# Side-chain replacements in a minibinder against a Rotaria GST domain protein

The target was a GST N-terminal domain-containing protein from Rotaria sp. Silwood2, possibly one domain of it, with the sequence: MATQTSDDIKLRLHYWNCRGRVQSVRYMLEDIAYAHKNVDYKEDFELLEKNTELWPIHKADETISGPFRNLPVLHWNDTHTFGQTLTLGQLLARKFDLYGKLTSSTNDVDLLHSYIDGVVSCAYTDVISSVLTCIWNCVNFADENNLAARLVKKITNDLKALENLLKKS

The starting design was a 71-residue minibinder with the sequence: YKLTEEEKKFVRFISKRAKKKNGEGFSLLLYFSIRTIKKLLLEIIEASADKKNIKKPFKKALKIMKSDIKS

In silico complex, binder last:
Amino acid sequence: MATQTSDDIKLRLHYWNCRGRVQSVRYMLEDIAYAHKNVDYKEDFELLEKNTELWPIHKADETISGPFRNLPVLHWNDTHTFGQTLTLGQLLARKFDLYGKLTSSTNDVDLLHSYIDGVVSCAYTDVISSVLTCIWNCVNFADENNLAARLVKKITNDLKALENLLKKS
Amino acid sequence: YKLTEEEKKFVRFISKRAKKKNGEGFSLLLYFSIRTIKKLLLEIIEASADKKNIKKPFKKALKIMKSDIKS
């Protein structure tokens, strides 16, 4: 018995109803869905929106929270489940050609990807994580331990480096 | 979360610009990763409007990230 595989790709992103760490992945998925008619992209907000008592249950369910029991999760054709925001962006960039192009002076795709991966790692691991820590604490604390000033001081050189890379692009 | 129509138009504008570079289009992975930082900085500044000890440092951070791709 022969089964014909469709070229269609179903992409289901699961995350909290906020920008958070996954917003770059949303921008990429919007671009991908616009450019590729065989891609069916959807984000399901209702699963997690309104009941924190459900999260311990959903966290324990690997079909919802993935192999790392956390969000975000990207479901691919209902058969693959990927977690970890940084690697979701890298997966989409490999599959849909979003890493950028080699210059005439660089002819090694591995070096290009390494440069881009380093920038993405800095952006997520060093900068976004610090900003999100302050967003969470900003709601709950007033003027405690100068957290905002300390976090901004910590990431200032990273922000300068990332801004310089945008200017060169 | 649903992207606003403004955010969708932004994505399409950036995508067209990346394709117009003569075979050397810039990385959308890199650009959207860095642009997410700017969006989060704007978000915390707005959320901390009445908390100057939080708002001021993030306004300084935003000034560093003022680069935009112009239309």

The site was largely helical. The binder's first helix lay against a mostly polar target surface that included Gln23, Tyr27, Glu30 and Asp31. Its second helix ran along a mainly hydrophobic stretch, from target Met28, Ile116 and Val120 past Ile128 to Ile135, and its third covered target Ala148, Val152 and Leu159. All structures and effects on binding described here were computed, and none was measured.

## R12Q/I44K

The R12Q/I44K mutant's predicted binding paralleled that of the running best, at this stage the starting design. Binder Arg12, in the first helix, had formed a salt bridge with target Glu30 and rested on Tyr34, whereas glutamine made no lasting contact. In the second helix, Lys44 retained the isoleucine's contact with target Ile135, probably through its aliphatic stem, but lost Cys134. Neither the salt bridge nor the fuller packing seemed essential, and the pair was not kept.

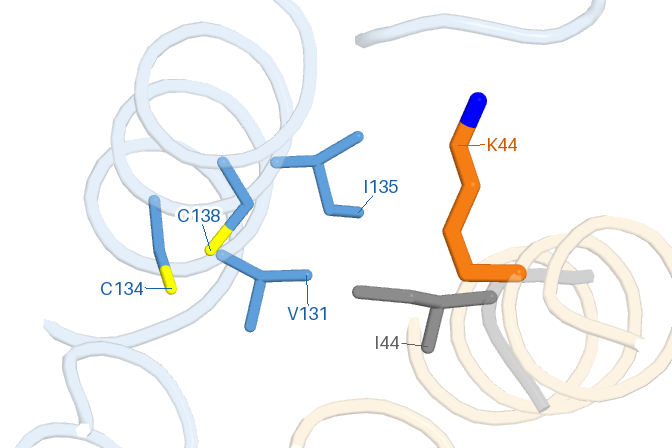
I44K beside target Cys134 and Ile135, with the old side chain in gray, the new one in orange and target residues in blue. Here and below, any dashes link polar atoms that lie close in one sampled model; the description keeps to bonds found in a majority of the models.

## S48N

Predicted affinity with S48N showed no departure from the running best. Neither serine nor asparagine at this position in the binder's second helix engaged the target steadily. Exchanging small polar groups there presumably offered little, and Ser48 stayed.

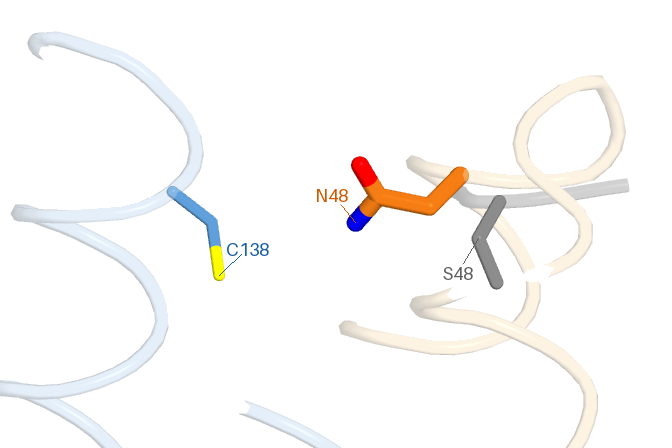
S48N with target Cys138.

## V11K

With V11K included, the binder was predicted to underperform the running best by a large margin. Val11, in the binder's first helix, had packed against target Tyr27, Glu30 and Asp31. Lysine still reached Tyr27 and Glu30, but it lost Asp31 and formed no salt bridge with either acid. Binder Glu7 also lost its hydrogen bond and packing with Tyr27, and binder Arg12 its salt bridge with Glu30.

Since that bridge had disappeared without evident cost in R12Q/I44K, the likelier explanation was that a long, charged chain fitted poorly in the valine's space and disturbed the seating of the helix on Tyr27. Val11 was retained.

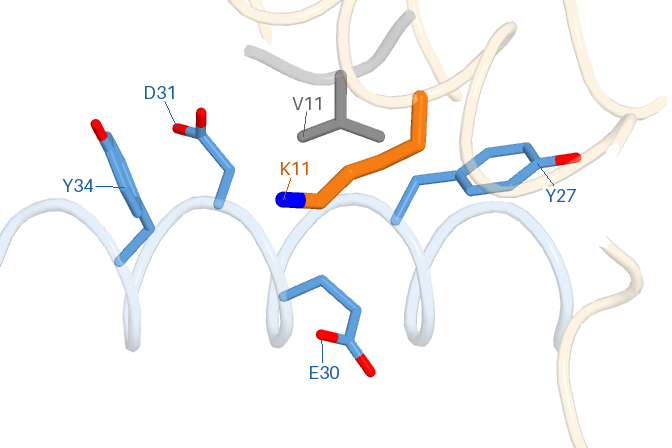
V11K with target Tyr27, Glu30, Asp31 and Tyr34.

## K51R

With K51R in place, the binder appeared to match the running best in predicted binding. Lys51, in the loop after the binder's second helix, had only grazed target Cys138 and Val139. Arginine donated a hydrogen bond to the Cys138 backbone, but such a bond at the rim probably gained little over hydration. The replacement was not adopted.

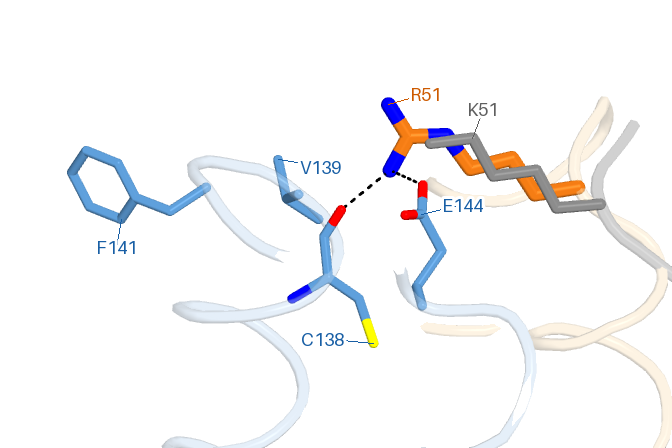
K51R with target Cys138, Val139 and Phe141.

## T36L

In the prediction, T36L amounted to a neutral change. Thr36, in the binder's second helix, had hydrogen-bonded to the backbone of target Ser24 and touched Ile128. Leucine packed more widely, against target Arg21, Gln23, Ser24, Tyr124 and Ile128, but its side chain could not form a hydrogen bond. The added packing may have merely offset the lost polar contact, and the running best was unchanged.

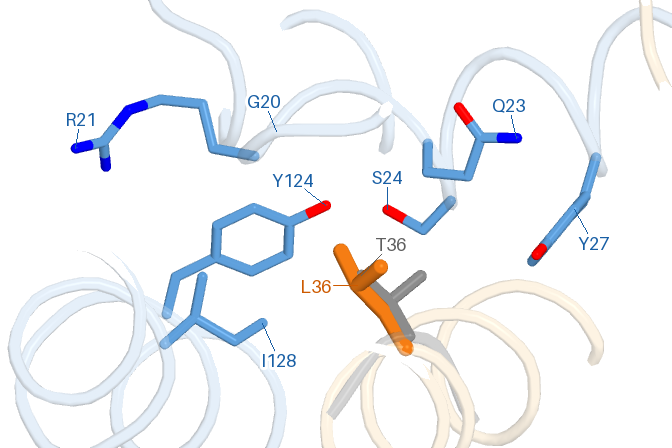
T36L with target Arg21, Gln23, Ser24, Tyr124 and Ile128.

## M65Q

Once the binder acquired M65Q, the complex was expected to be about as stable as before. Met65, just past the binder's third helix, had rested on target Leu159, while the more polar glutamine only brushed Glu163. The hydrophobic contact thus seemed dispensable, although the mutant offered no advantage and was set aside.

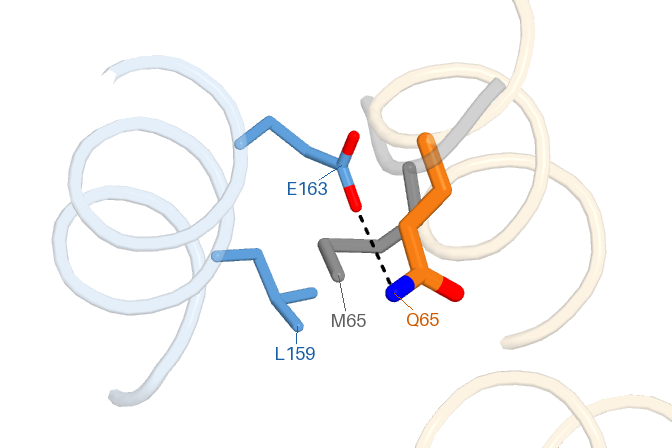
M65Q with target Leu159 and Glu163.

## T36H

The T36H mutant was predicted to outperform the running best. Like threonine, binder His36 hydrogen-bonded to the backbone of target Ser24 and packed on Ile128. It added hydrogen bonds to the Gly20 backbone and the Ser24 side chain, and lay against the target segment from Arg21 to Ser24. Nearby, binder Phe32 gained contact with target Asp31 and binder Arg35 with Tyr27, although some packing on target Gln90, Ile116 and Val119 was lost.

The comparison with leucine suggested that bulk alone was insufficient. Threonine had supplied polarity and leucine had supplied size, whereas the imidazole ring could both fill the space and satisfy the polar groups lining it. T36H was carried forward as the running best.

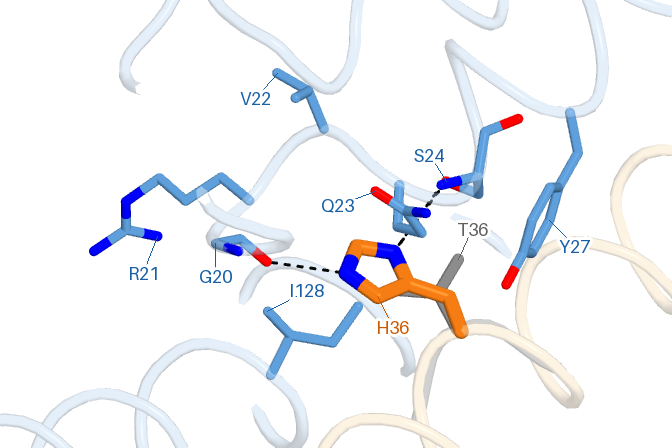
T36H with target Gly20 through Ser24 and Ile128.

## K21M/I69V

For K21M/I69V, predicted affinity remained level with the running best. Lys21, in the binder's first helix, had hydrogen-bonded to the backbone of the target's terminal Ser169, and methionine made no stable contact in its place. Binder position 69, in the tail, had no persistent contact as either isoleucine or valine. The lost bond was probably too peripheral to matter, and neither replacement was kept.

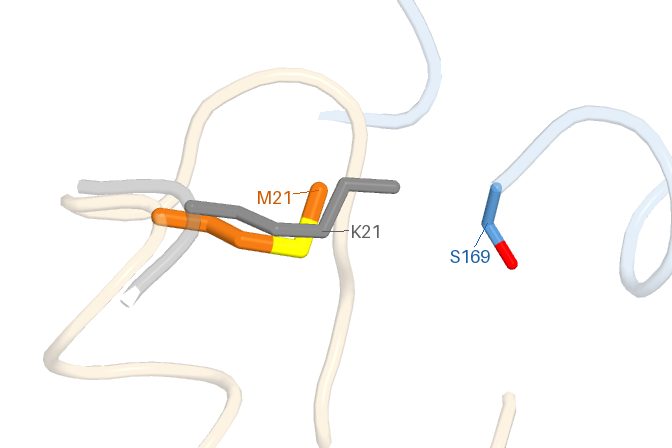
K21M with target Ser169.

## K21A/K39R

A binder carrying K21A/K39R was expected to track the running best closely. Alanine at binder position 21 again removed the bond to target Ser169. Lys39, in the binder's second helix, had packed against target Arg19 despite their like charges, and arginine lost that packing while leaving a positive charge close by. Any repulsion therefore presumably persisted, and the pair was dropped.

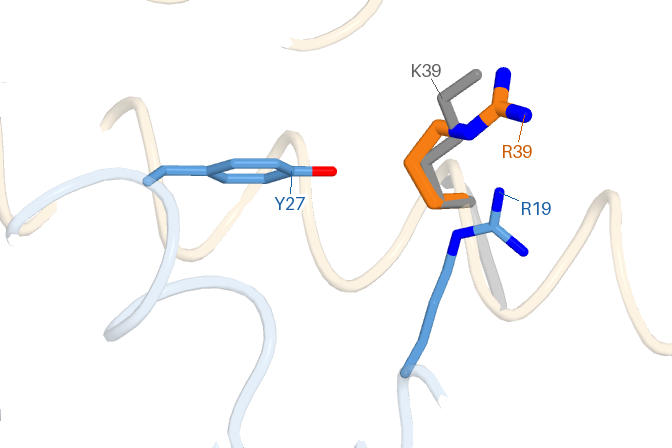
K39R with target Arg19 and Tyr27.

## K51L

K51L appeared to leave modelled binding on a par with the running best. In that design, binder Lys51 hydrogen-bonded to the backbone of target Val139, which leucine only skimmed. Contacts also shifted around the binder's distant N terminus, for no evident reason. Together with K51R, this result suggested a tolerant loop position, and lysine remained.

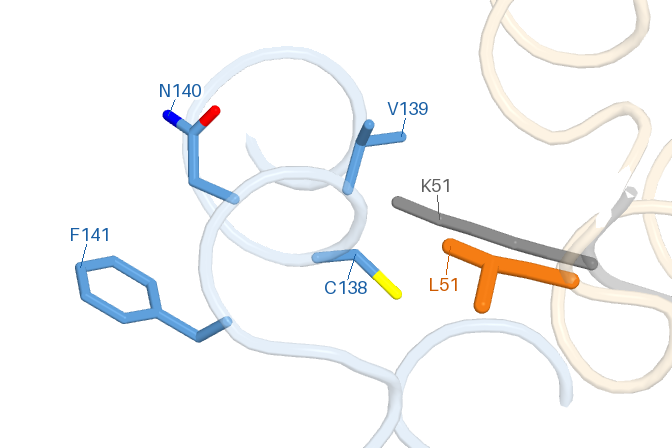
K51L with target Cys138, Val139 and Asn140.

## Y1W/I37V

The computed verdict on Y1W/I37V was neutral. The binder's terminal Tyr1 had packed on target Cys18, Gln23 and Arg26 and hydrogen-bonded to Gln23. Tryptophan gave up Gln23 but spread its larger ring onto Asn17 and Arg19. In the second helix, Val37 preserved the isoleucine's contacts with target Ala123, Val127 and Ile128. Each replacement seemed to conserve the character of its position, and neither was taken forward.

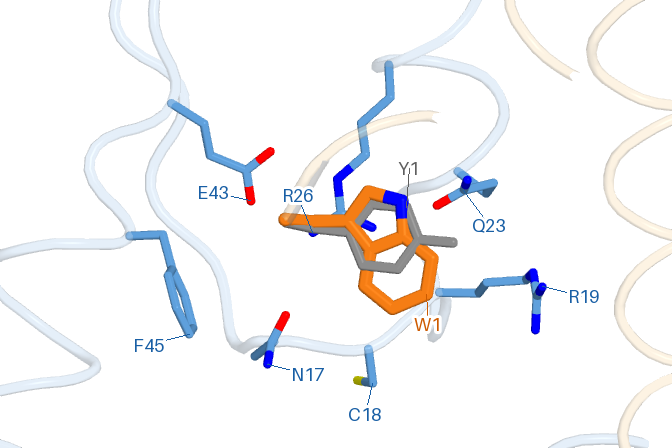
Y1W with target Asn17, Cys18, Arg19, Gln23 and Arg26.

## S15R/S33Y

On acquiring S15R/S33Y, the binder was predicted to form a more stable complex than the running best. In its first helix, the hydrogen bond from Ser15 to target Asp31 became a salt bridge from Arg15. In its second, Ser33 had scarcely reached target Ser24, Ala123 and Tyr124, whereas Tyr33 packed against all of them and Val120.

The arginine plausibly complemented the acidic patch, while the aromatic ring filled a largely hydrophobic space that serine had left open. Neither replacement was tested alone, so the gain could not be apportioned between them. Both joined T36H in the new running best.

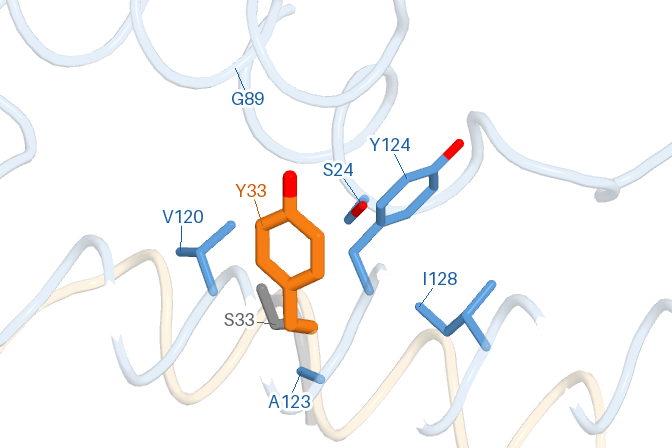
S33Y with target Ser24, Val120, Ala123 and Tyr124.

## E24K/E43D

The E24K/E43D mutant's modelled binding resembled that of the running best. Glu24, in the loop before the binder's second helix, had touched target Thr103, and lysine made no steady contact. Within that helix, Asp43 maintained the glutamate's salt bridge with target Arg19, suggesting that either acid could reach it. The pair was not retained.

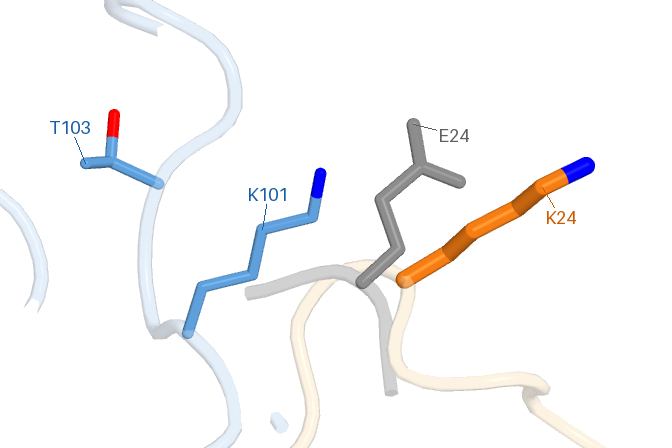
E24K with target Lys101 and Thr103.

## L29M

Computed affinity after L29M did not differ appreciably from the running best. Leu29, early in the binder's second helix, sat among target Met28, Ala93, Leu98, Ile116 and Val120. Methionine kept these contacts and added Tyr99, while a few were lost around the far end of the helix. The pocket seemed to accept either hydrophobic chain, and leucine stayed.

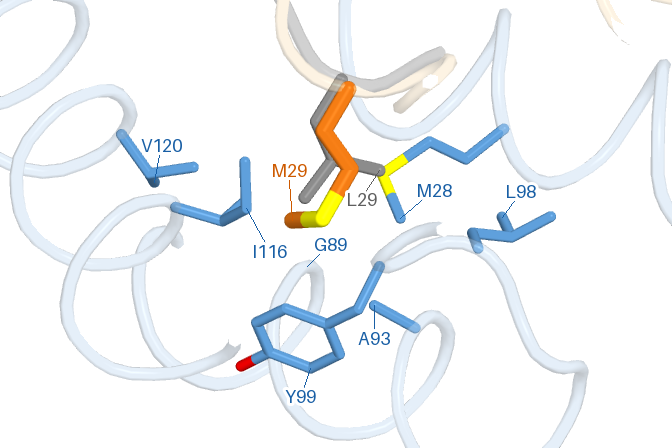
L29M with target Met28, Ala93, Leu98, Tyr99, Ile116 and Val120.

## F58I

With F58I, the binder was expected to keep pace with the running best. Phe58, in its third helix, had spanned target Val131, Cys134, Ala148 and Val152, of which the smaller isoleucine kept only Ala148. Binder Leu40 gained contact with target Ile135, but the contacts did not clearly explain why so much lost packing was tolerated. Phe58 was retained.

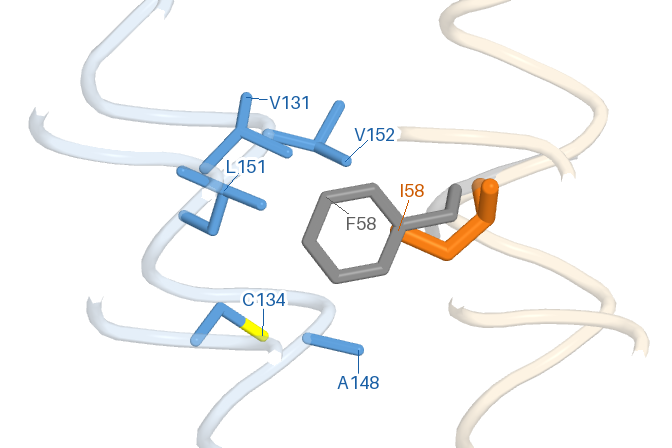
F58I with target Val131, Cys134, Ala148 and Val152.

## K8R/F58I

With K8R/F58I in place, the binder again appeared to equal the running best in the prediction. Lys8, in the binder's first helix, had packed on target Glu30, and arginine added a salt bridge to it. Binder Ile58 once more contacted only target Ala148. Because F58I alone had been neutral, the extra bridge seemed to contribute little, and the pair was not adopted.

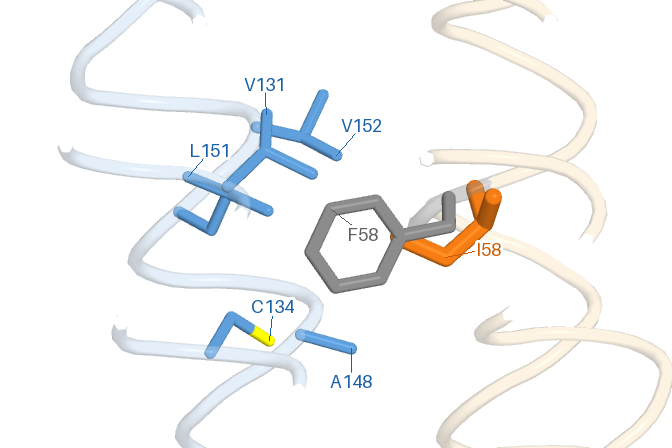
F58I with target Val131, Cys134, Ala148, Leu151 and Val152.

## The final design

The best design overall carried S15R/S33Y/T36H and was predicted to bind better than the starting design, with a confidently modelled interface.

Its sequence was: YKLTEEEKKFVRFIRKRAKKKNGEGFSLLLYFYIRHIKKLLLEIIEASADKKNIKKPFKKALKIMKSDIKS

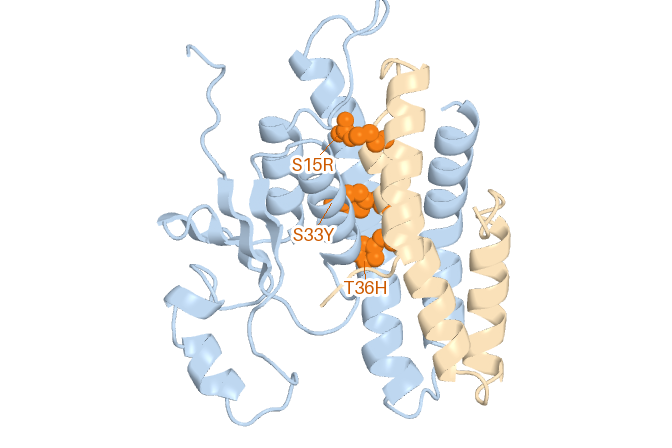
The final complex, with the target in pale blue, the binder in pale orange and the side chains that differed from the start as orange spheres.

## What the predictions favored

In the binder's second helix, the predictions favored a side chain at position 36 that could both pack and hydrogen-bond against target Gly20 to Ser24. Histidine met that description, whereas leucine did no better than threonine. They also favored, as a pair, an aromatic Tyr33 against target Val120, Ala123 and Tyr124 and a basic Arg15 opposite target Asp31. Binder positions 29 and 37 supplied hydrophobic packing and tolerated conservative replacements, and either acid at position 43 paired with target Arg19.

In the first helix, the predictions favored keeping the compact, nonpolar Val11 against target Tyr27. Lysine there was the clearest thing to avoid, despite the acidic target residues nearby. Little was gained from changing polar contacts at binder positions 8, 21 and 51, and reduced packing at 58 and 65 was tolerated. Overall, this target appeared to reward a close fit and matched polarity around its Gly20 to Asp31 segment and the neighboring hydrophobic surface more than added contacts at the rim.